# Fitting a nanobody to a charged helical face of HspR

The site on HspR, a MerR family heat shock regulator from Micrococcales, posed a problem of mixed chemistry. Its largely helical surface interleaves hydrophobic side chains with glutamates, arginines and a histidine, so a binder had to cover the nonpolar patches without stranding the charges beside them. The structures and effects described here were all computed, and none came from experiment.

The target sequence, possibly a single domain, was: MDADTPVFAIAAAAKLSGLHPQTLRQYDRIGLVVPGRTPGGSRRYSHRNIEQLREVAQLSSEGVSLPAIARLLDLEDENRMLRDRVIALESALRAERENRPGVRVFAAGAAGVVPMPTGRRIRRSTELVLWSPRSGA

The starting nanobody was: EVQLVESGGGVVQPGGSLRLSCAASGSDFSLYSMAWYRQAPGKQRELVALILTDGIKGSADSVKGRFTISRVNAKDTVYLQMNSLRPEDTALYYCYMLRLRGLSESHYWGQGTLVTVSS

This is the structural model for those sequences.
């Protein structure tokens, strides 16, 4: 479940991010940090949006181009979606295997081959590492 | 391993108060923004309040003036002081922590603590 609900009006988001409302509007207009909207069309920013605004401002002040920042944000969004999907699939697989009494099964996948006896839990911690141009990962 | 453990939930009458706590372990707590989310039955999870690494805080309009988030980094703990509670505040309250490191995201959820506001 994505808990990233839009909450803060632009004035509150500006205060939280340390940016002027004009900058927030610019970042929305160019697609860099895109908030949600009320039915009346007013911008609403989420917790993640606030952190994104703060980090974008920092990277921009360090000379990272806005197009490069936009690509990093797109990749991070995709990475998060994929991690959430993997967690959901692993949960469903564990539930299926825990419902097979007396049958030992082996899980094969990116983590290698693991014996998965009934009742064993495998938990993955998702933590992103700092992207490095040399590693490309 | 990173863990978030909430406590302080319970049953309270309308107009009452509760203080939620969330203890973090296994992480550099001071590097994360912290938040409280809540989810009522049949509803989407929503942000209640957040507090950034530098102590700047914000809250949802529905709780503004009634709920106060705070943090004590020396205790690896974030708090939610909930005053003037209403039946619509009934929900499972989740602790959340979030860090962007060069736009790479790390986040963790607690298991939640139940708050019931009823007569």
């Amino acid at each position: 479940m994505d808990a990233d609900t839009p909450v803060f009006a632009i004035a509150a988001a500006a205060k939280l991010s340390g940016l002027h409302p004009q900058t927030l509007r610019q970042y929305d207009r160019i697609g860099l940090v895109v908030p949600g909207r009320t039915p009346g069309g007013s911008r609403r920013y989420s917790h993640r949006n606030i952190e994104q605004l703060r980090e974008v401002a920092q990277l921009s002040s360090e000379g990272v181009s806005l197009p490069a920042i936009a690509r990093l944000l797109d990749l991070e969004d995709e990475n998060r979606m994929l991690r959430d999907r993997v967690i959901a699939l692993e949960s469903a697989l564990r539930a299926e295997r825990e419902n097979r009494p007396g049958v030992r099964v082996f899980a094969a996948g990116a983590a290698g081959v693991v014996p998965m006896p009934t009742g064993r839990r495998i938990r993955r911690s998702t933590e992103l590492v700092l992207w490095s141009p040399r590693s490309g990962a | 391993e990173v863990q978030l453990v909430e406590s302080g939930g319970g049953v309270v009458q309308p107009g009452g108060s509760l203080r939620l706590s969330c203890a973090a372990s296994g992480s550099d707590f001071s590097l994360y923004s912290m938040a409280w989310y809540r989810q009522a039955p049949g509803k989407q999870r929503e942000l209640v309040a957040l507090i950034l690494t530098d102590g700047i805080k914000g809250s949802a309009d529905s709780v503004k003036g009634r709920f106060t988030i705070s943090r004590v980094n020396a205790k690896d703990t974030v708090y939610l002081q909930m005053n003037s509670l209403r039946p619509e505040d009934t929900a499972l309250y989740y602790c959340y922590m979030l860090r962007l490191r060069g736009l790479s995201e790390s986040h963790y959820w607690g298991q939640g603590t139940l708050v019931t506001v009823s007569s």

Numbering runs sequentially along each chain and follows no antibody scheme. In the starting model, the nanobody's CDR2 lay against target Phe8, Leu16 and Arg54, CDR1 reached target His47 and Glu51, and CDR3 stretched across to the helix bearing target Leu72 and Arg80. Each variant was compared with the reference, meaning the best design up to that point.

## L50K

The predicted verdict on L50K was greatly reduced binding. In CDR2, Leu50 had rested against target Phe8 and His47. With lysine there, the nanobody could not be placed with confidence, so there were no new contacts to read. The likely difficulty was burying a charge where a compact hydrocarbon had fitted between two rings.

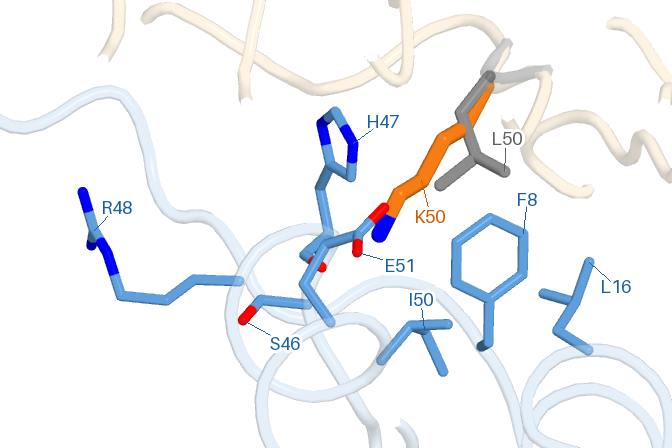
L50K laid onto the earlier pose near target Phe8 and His47, with the old side chain gray, the new one orange and target residues blue. Each close-up shows one of several predicted models, with close polar atoms joined by dashes; the text follows the consensus of the predictions, so the two can differ.

## L103K

The L103K variant was predicted to be a weaker binder than the reference. Leu103 of CDR3 had nestled against target Leu59, Leu72, Leu73 and Glu55, whereas lysine found no lasting partner. The pose moved, and binder Gly102 lost its backbone hydrogen bond to Glu55. Even with a glutamate nearby, this leucine-rich patch seemed a poor home for a charge.

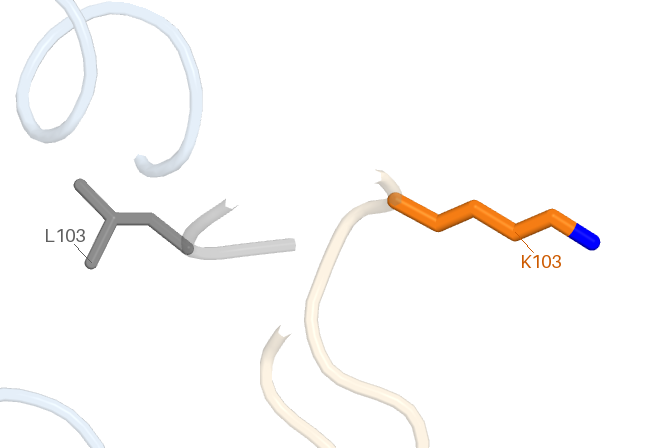
L103K with the old binder laid onto the new pose, where no target residue lies close enough to be drawn.

## L100N

Introduced into CDR3, L100N lowered the computed affinity. Leu100 had lain along target Glu51, Gln52 and Glu55, while asparagine only grazed target Glu76. Binder Leu103 also slid from target Glu55, Leu59 and Leu72 toward Leu75 and Glu76. Polar side chains like these have nonpolar stems, which leucine probably covered better than a small amide could.

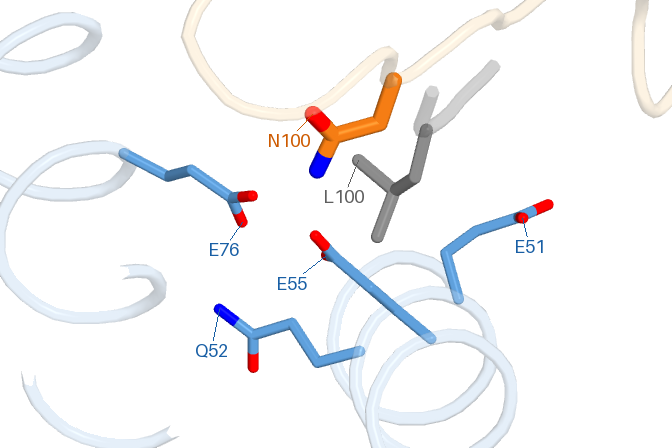
L100N with target Glu51, Gln52, Glu55 and Glu76.

## I56R

What I56R produced in the model was tighter binding. Ile56 of CDR2 had simply leaned on target Leu16. Arginine kept that contact and added hydrogen bonds to the backbone of target Lys15 and Leu16, while binder Leu50 also came to touch Leu16.

Arginine pairs a greasy stem with a tip rich in hydrogen-bond donors, a good match for carbonyls near the end of a helix. That apparently outweighed having the like charge of target Arg54 close by. The variant became the reference.

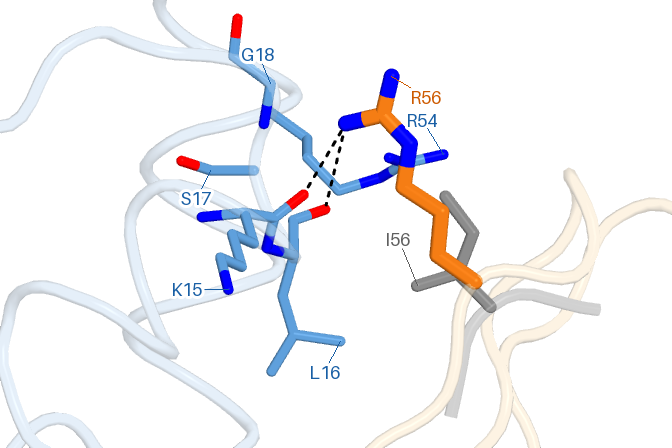
I56R with target Lys15, Leu16, Ser17, Gly18 and Arg54.

## R56W

R56W pushed predicted binding sharply downward. Tryptophan rested on target Lys15 but gave up both the backbone hydrogen bonds and the contact with target Leu16. Since isoleucine and arginine had each reached Leu16, the rigid indole probably suffered from its shape as well as from the missing bonds. Arg56 stayed.

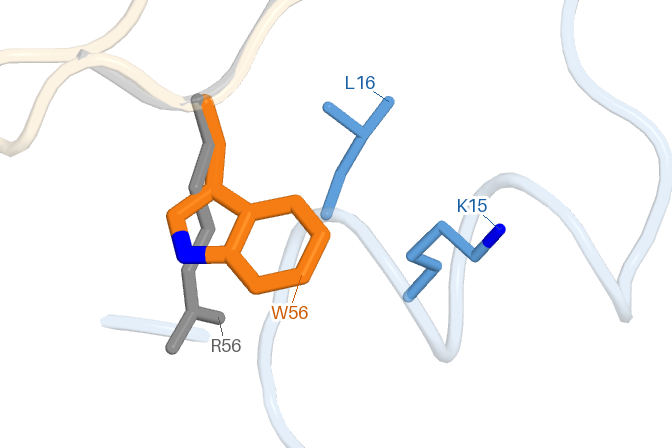
R56W with target Lys15 and Leu16, the old binder laid onto the new pose.

## E105Q

For E105Q, the computed verdict was reduced binding. Glu105 of CDR3 had formed salt bridges with target Arg48 and Arg80. Glutamine hydrogen-bonded to Arg48 and lay against Arg80, but could pair with neither charge. Binder Tyr37 also lost a hydrogen bond to target His47, and binder Leu103 shifted. Because the two side chains are nearly the same size, the charge was probably what counted, even with target Glu76 close to it.

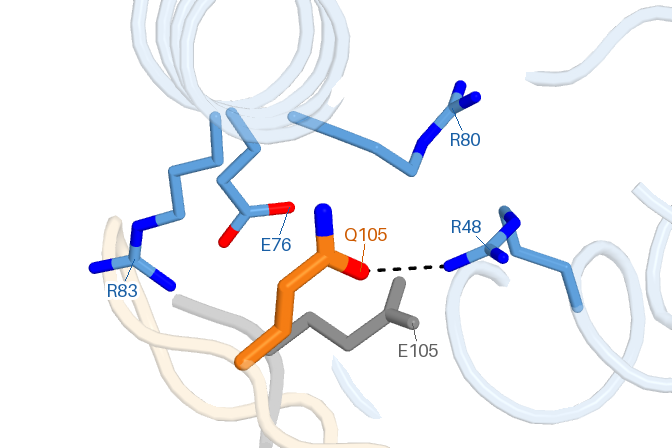
E105Q with target Arg48, Glu76, Arg80 and Arg83.

## G58N

The G58N variant was expected to bind more weakly than the reference. Gly58 of CDR2 had hardly reached target Phe8 and Leu16, and asparagine pressed against both. In exchange, binder Leu50 lost Leu16 and binder Tyr37 lost its bond to target His47. The swap had plausibly wedged a polar amide into a hydrophobic spot, displacing a better partner.

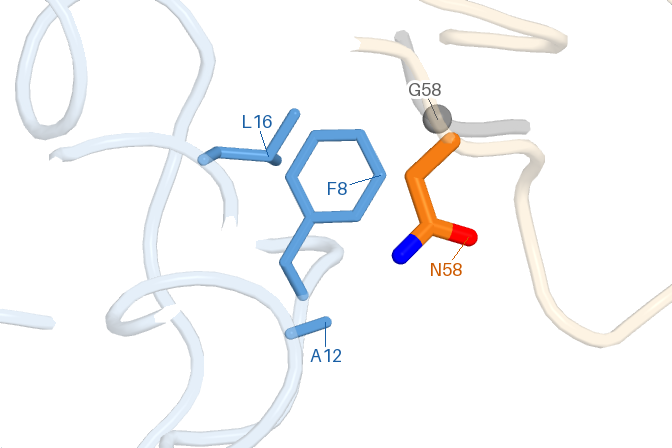
G58N with target Phe8, Ala12 and Leu16.

## S33L

Placed in CDR1, S33L severely compromised the predicted affinity. Ser33 had hydrogen-bonded to target His47 and Glu51, and the leucine variant yielded no trustworthy model of the complex. Leucine has no hydroxyl and needs more room, so lost bonds, crowding or both could have been responsible.

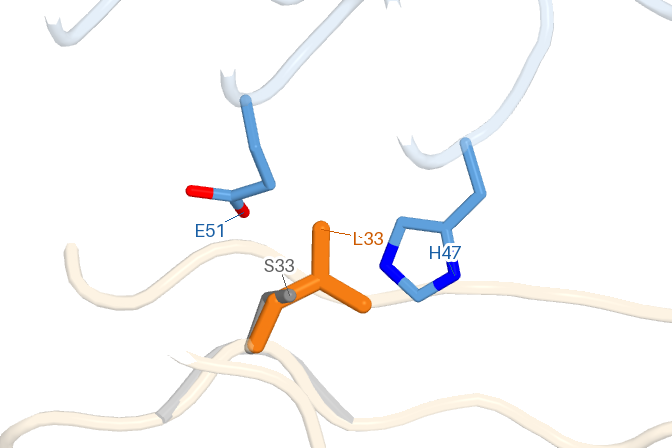
S33L laid onto the earlier pose, with target His47 and Glu51.

## Y96W

What Y96W gave, by prediction, was weaker binding. Tryptophan touched target Ala3 and His47, just as Tyr96 had at the base of CDR3, but the pose shifted. Binder Ser33 and Tyr37 both lost hydrogen bonds to His47, and binder Leu50 left target Leu16. New contacts, including a bond from Tyr37 to the backbone of target Asp2, did not compensate. The larger ring seemed to disturb the fit around the histidine.

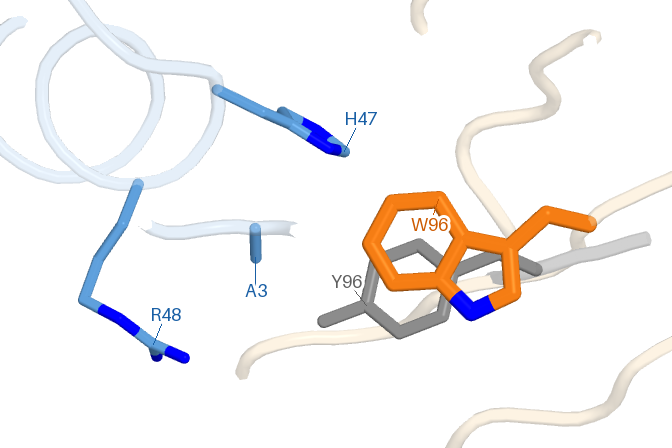
Y96W with target Ala3, His47 and Arg48.

## L50Y

L50Y drove modelled binding steeply downward. In the reference, Leu50 of CDR2 touched target Phe8, Leu16 and His47, and with tyrosine no reliable placement emerged. Taken with the lysine result, this suggested a snug nonpolar space that accepted neither a long charged chain nor a broad ring with a hydroxyl.

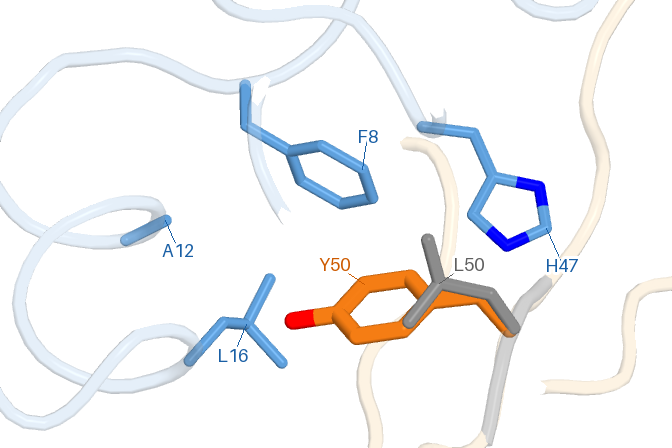
L50Y laid onto the earlier pose, with target Phe8, Ala12, Leu16 and His47.

## K57L

The verdict on K57L was essentially unchanged predicted binding. Lysine and leucine alike only brushed target Leu16. This CDR2 side chain apparently contributed too little to the interface for its chemistry to matter, and the reference kept Lys57.

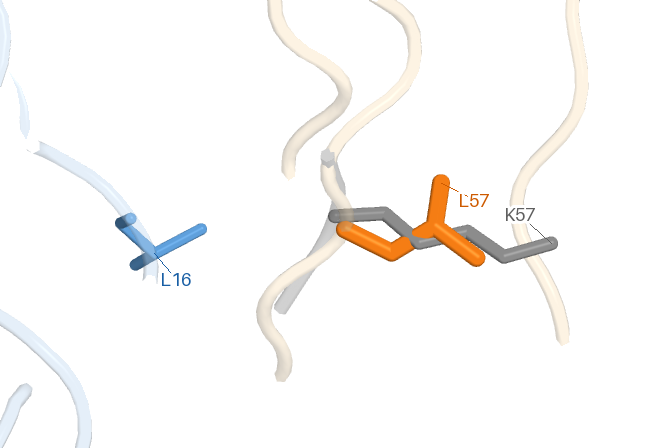
K57L with target Leu16.

## L103F

The L103F variant was computed to bind about as well as the reference. Phenylalanine kept the leucine's partners, target Glu55, Leu59, Leu72 and Leu73, and spread onto target Val56, Ile69 and Glu76. Meanwhile, binder Glu105 lost its backbone hydrogen bond to Glu76. Set beside the lysine result, this implied that the patch cared more about hydrophobicity than size. The wider footprint brought no clear gain, and Leu103 was retained.

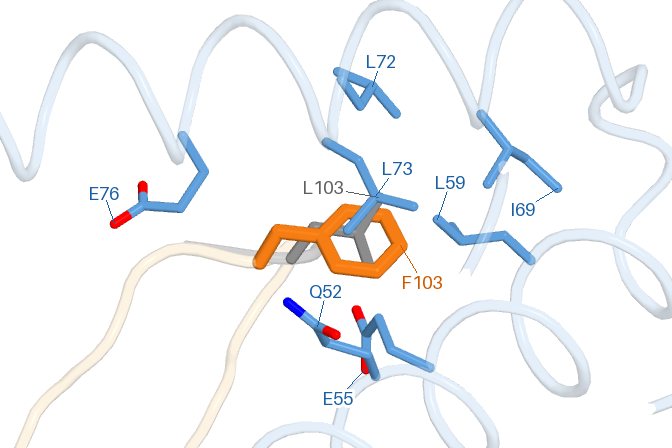
L103F with target Glu55, Leu59, Ile69, Leu72, Leu73 and Glu76.

## A35S

Introduced into CDR1, A35S left the predicted affinity about where it was. Ala35 had only skimmed target His47, and serine hydrogen-bonded to it, but binder Tyr37 lost its own bond to that histidine. Binder Leu50 traded target Leu16 for Ile50, and binder Leu98 picked up target Arg48. These exchanges seemed to cancel, and the swap was not carried forward.

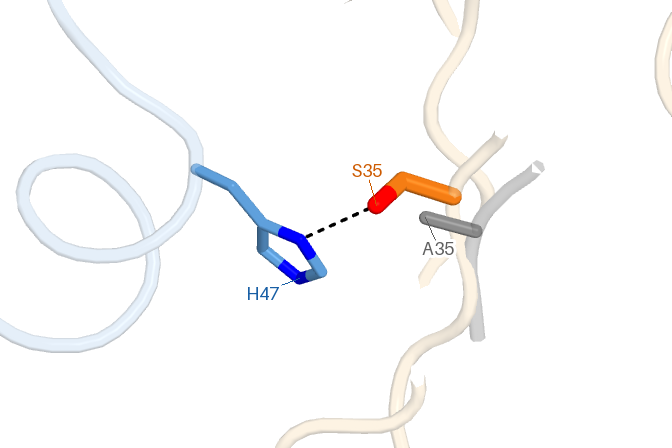
A35S with target His47.

## R101G

What R101G produced was tighter predicted binding. Arg101 of CDR3 had made only glancing contact with target Glu55. With glycine there, the backbone hydrogen-bonded to target Glu76, and the backbone of binder Leu103 bonded to target Asn79. Three hydrogen bonds were lost: binder Tyr37 to target His47, binder Arg56 to the target Leu16 backbone, and the binder Gly102 backbone to target Glu55.

A tally of bonds therefore did not explain the gain. Glycine may have let the loop settle more comfortably against the helix, at the price of a side chain that had done little. This variant became the reference, carrying I56R/R101G.

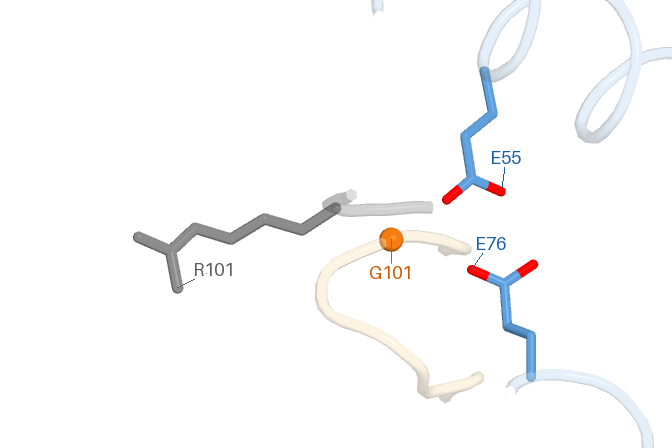
R101G with target Glu55 and Glu76.

## A35H

A35H pushed computed binding downward. Where Ala35 had scarcely met target His47, the new histidine both lay against it and hydrogen-bonded to it. The pose shifted, however, and binder Ser33 lost its bond to target Glu51, while framework Tyr37 and Arg45 left target Asp2. Fresh contacts from Tyr37 and binder Leu100 did not make up the difference. Serine had formed a bond here at no net cost, so bulk was the likelier problem.

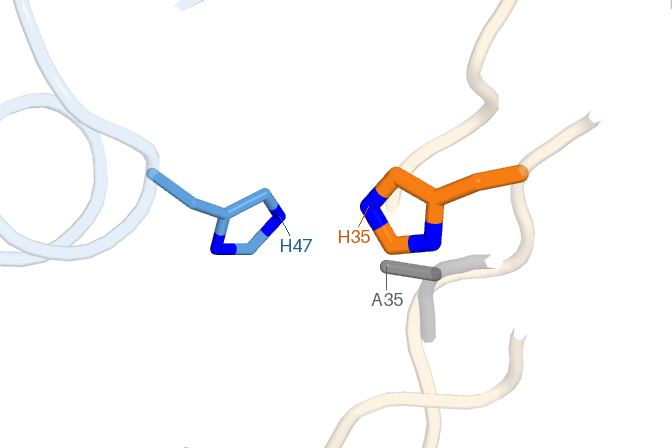
A35H with target His47.

## L100G

The predicted verdict on L100G was greatly reduced binding. Leu100 had covered target Glu51 and Gln52, and glycine kept only a faint touch on Glu51. Further along CDR3, the backbone bonds from Gly101, Leu103 and Glu105 to target Glu76, Asn79 and Arg83, respectively, all disappeared. As the asparagine variant had also suggested, the leucine probably held the loop in place, and three glycines in a row may have left it too floppy.

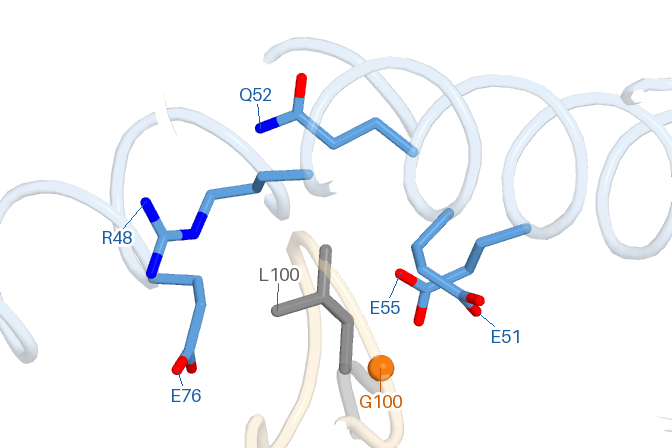
L100G with target Arg48, Glu51, Gln52, Glu55 and Glu76.

## The best design and what HspR asked of a binder

The best design overall was I56R/R101G, which had a confidently modelled interface and was predicted to bind better than the starting nanobody.

Its sequence was: EVQLVESGGGVVQPGGSLRLSCAASGSDFSLYSMAWYRQAPGKQRELVALILTDGRKGSADSVKGRFTISRVNAKDTVYLQMNSLRPEDTALYYCYMLRLGGLSESHYWGQGTLVTVSS

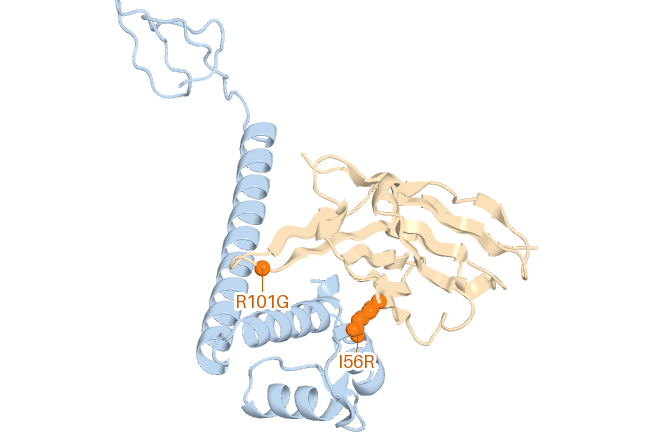
The whole final complex, with the target pale blue, the binder pale orange and the side chains that differ from the start as orange spheres.

The predictions favored a close fit around target His47, with the small hydroxyl of binder Ser33 bonding to it and to target Glu51. Alongside, they preferred leucine at binder position 50, tyrosine at 96, alanine or serine at 35, and glycine at 58 beside target Phe8 and Leu16. Binder Leu47, Leu52, Asp54 and Leu98 also made contacts but were never varied.

In CDR3, the models favored leucine at 100 over the stems of target Glu51 and Gln52, glycine at 101, and leucine or phenylalanine at 103 against the patch around target Leu72. Charged side chains suited places where they had specific partners, with binder Glu105 between target Arg48 and Arg80, and binder Arg56 reaching the backbone of target Lys15.

The changes to avoid, by these predictions, were charge on the hydrophobic patches, extra bulk around target His47, tryptophan at binder position 56, and removal of the Leu100 side chain or the Glu105 charge. A new contact was of little use when it dislodged the ones already there.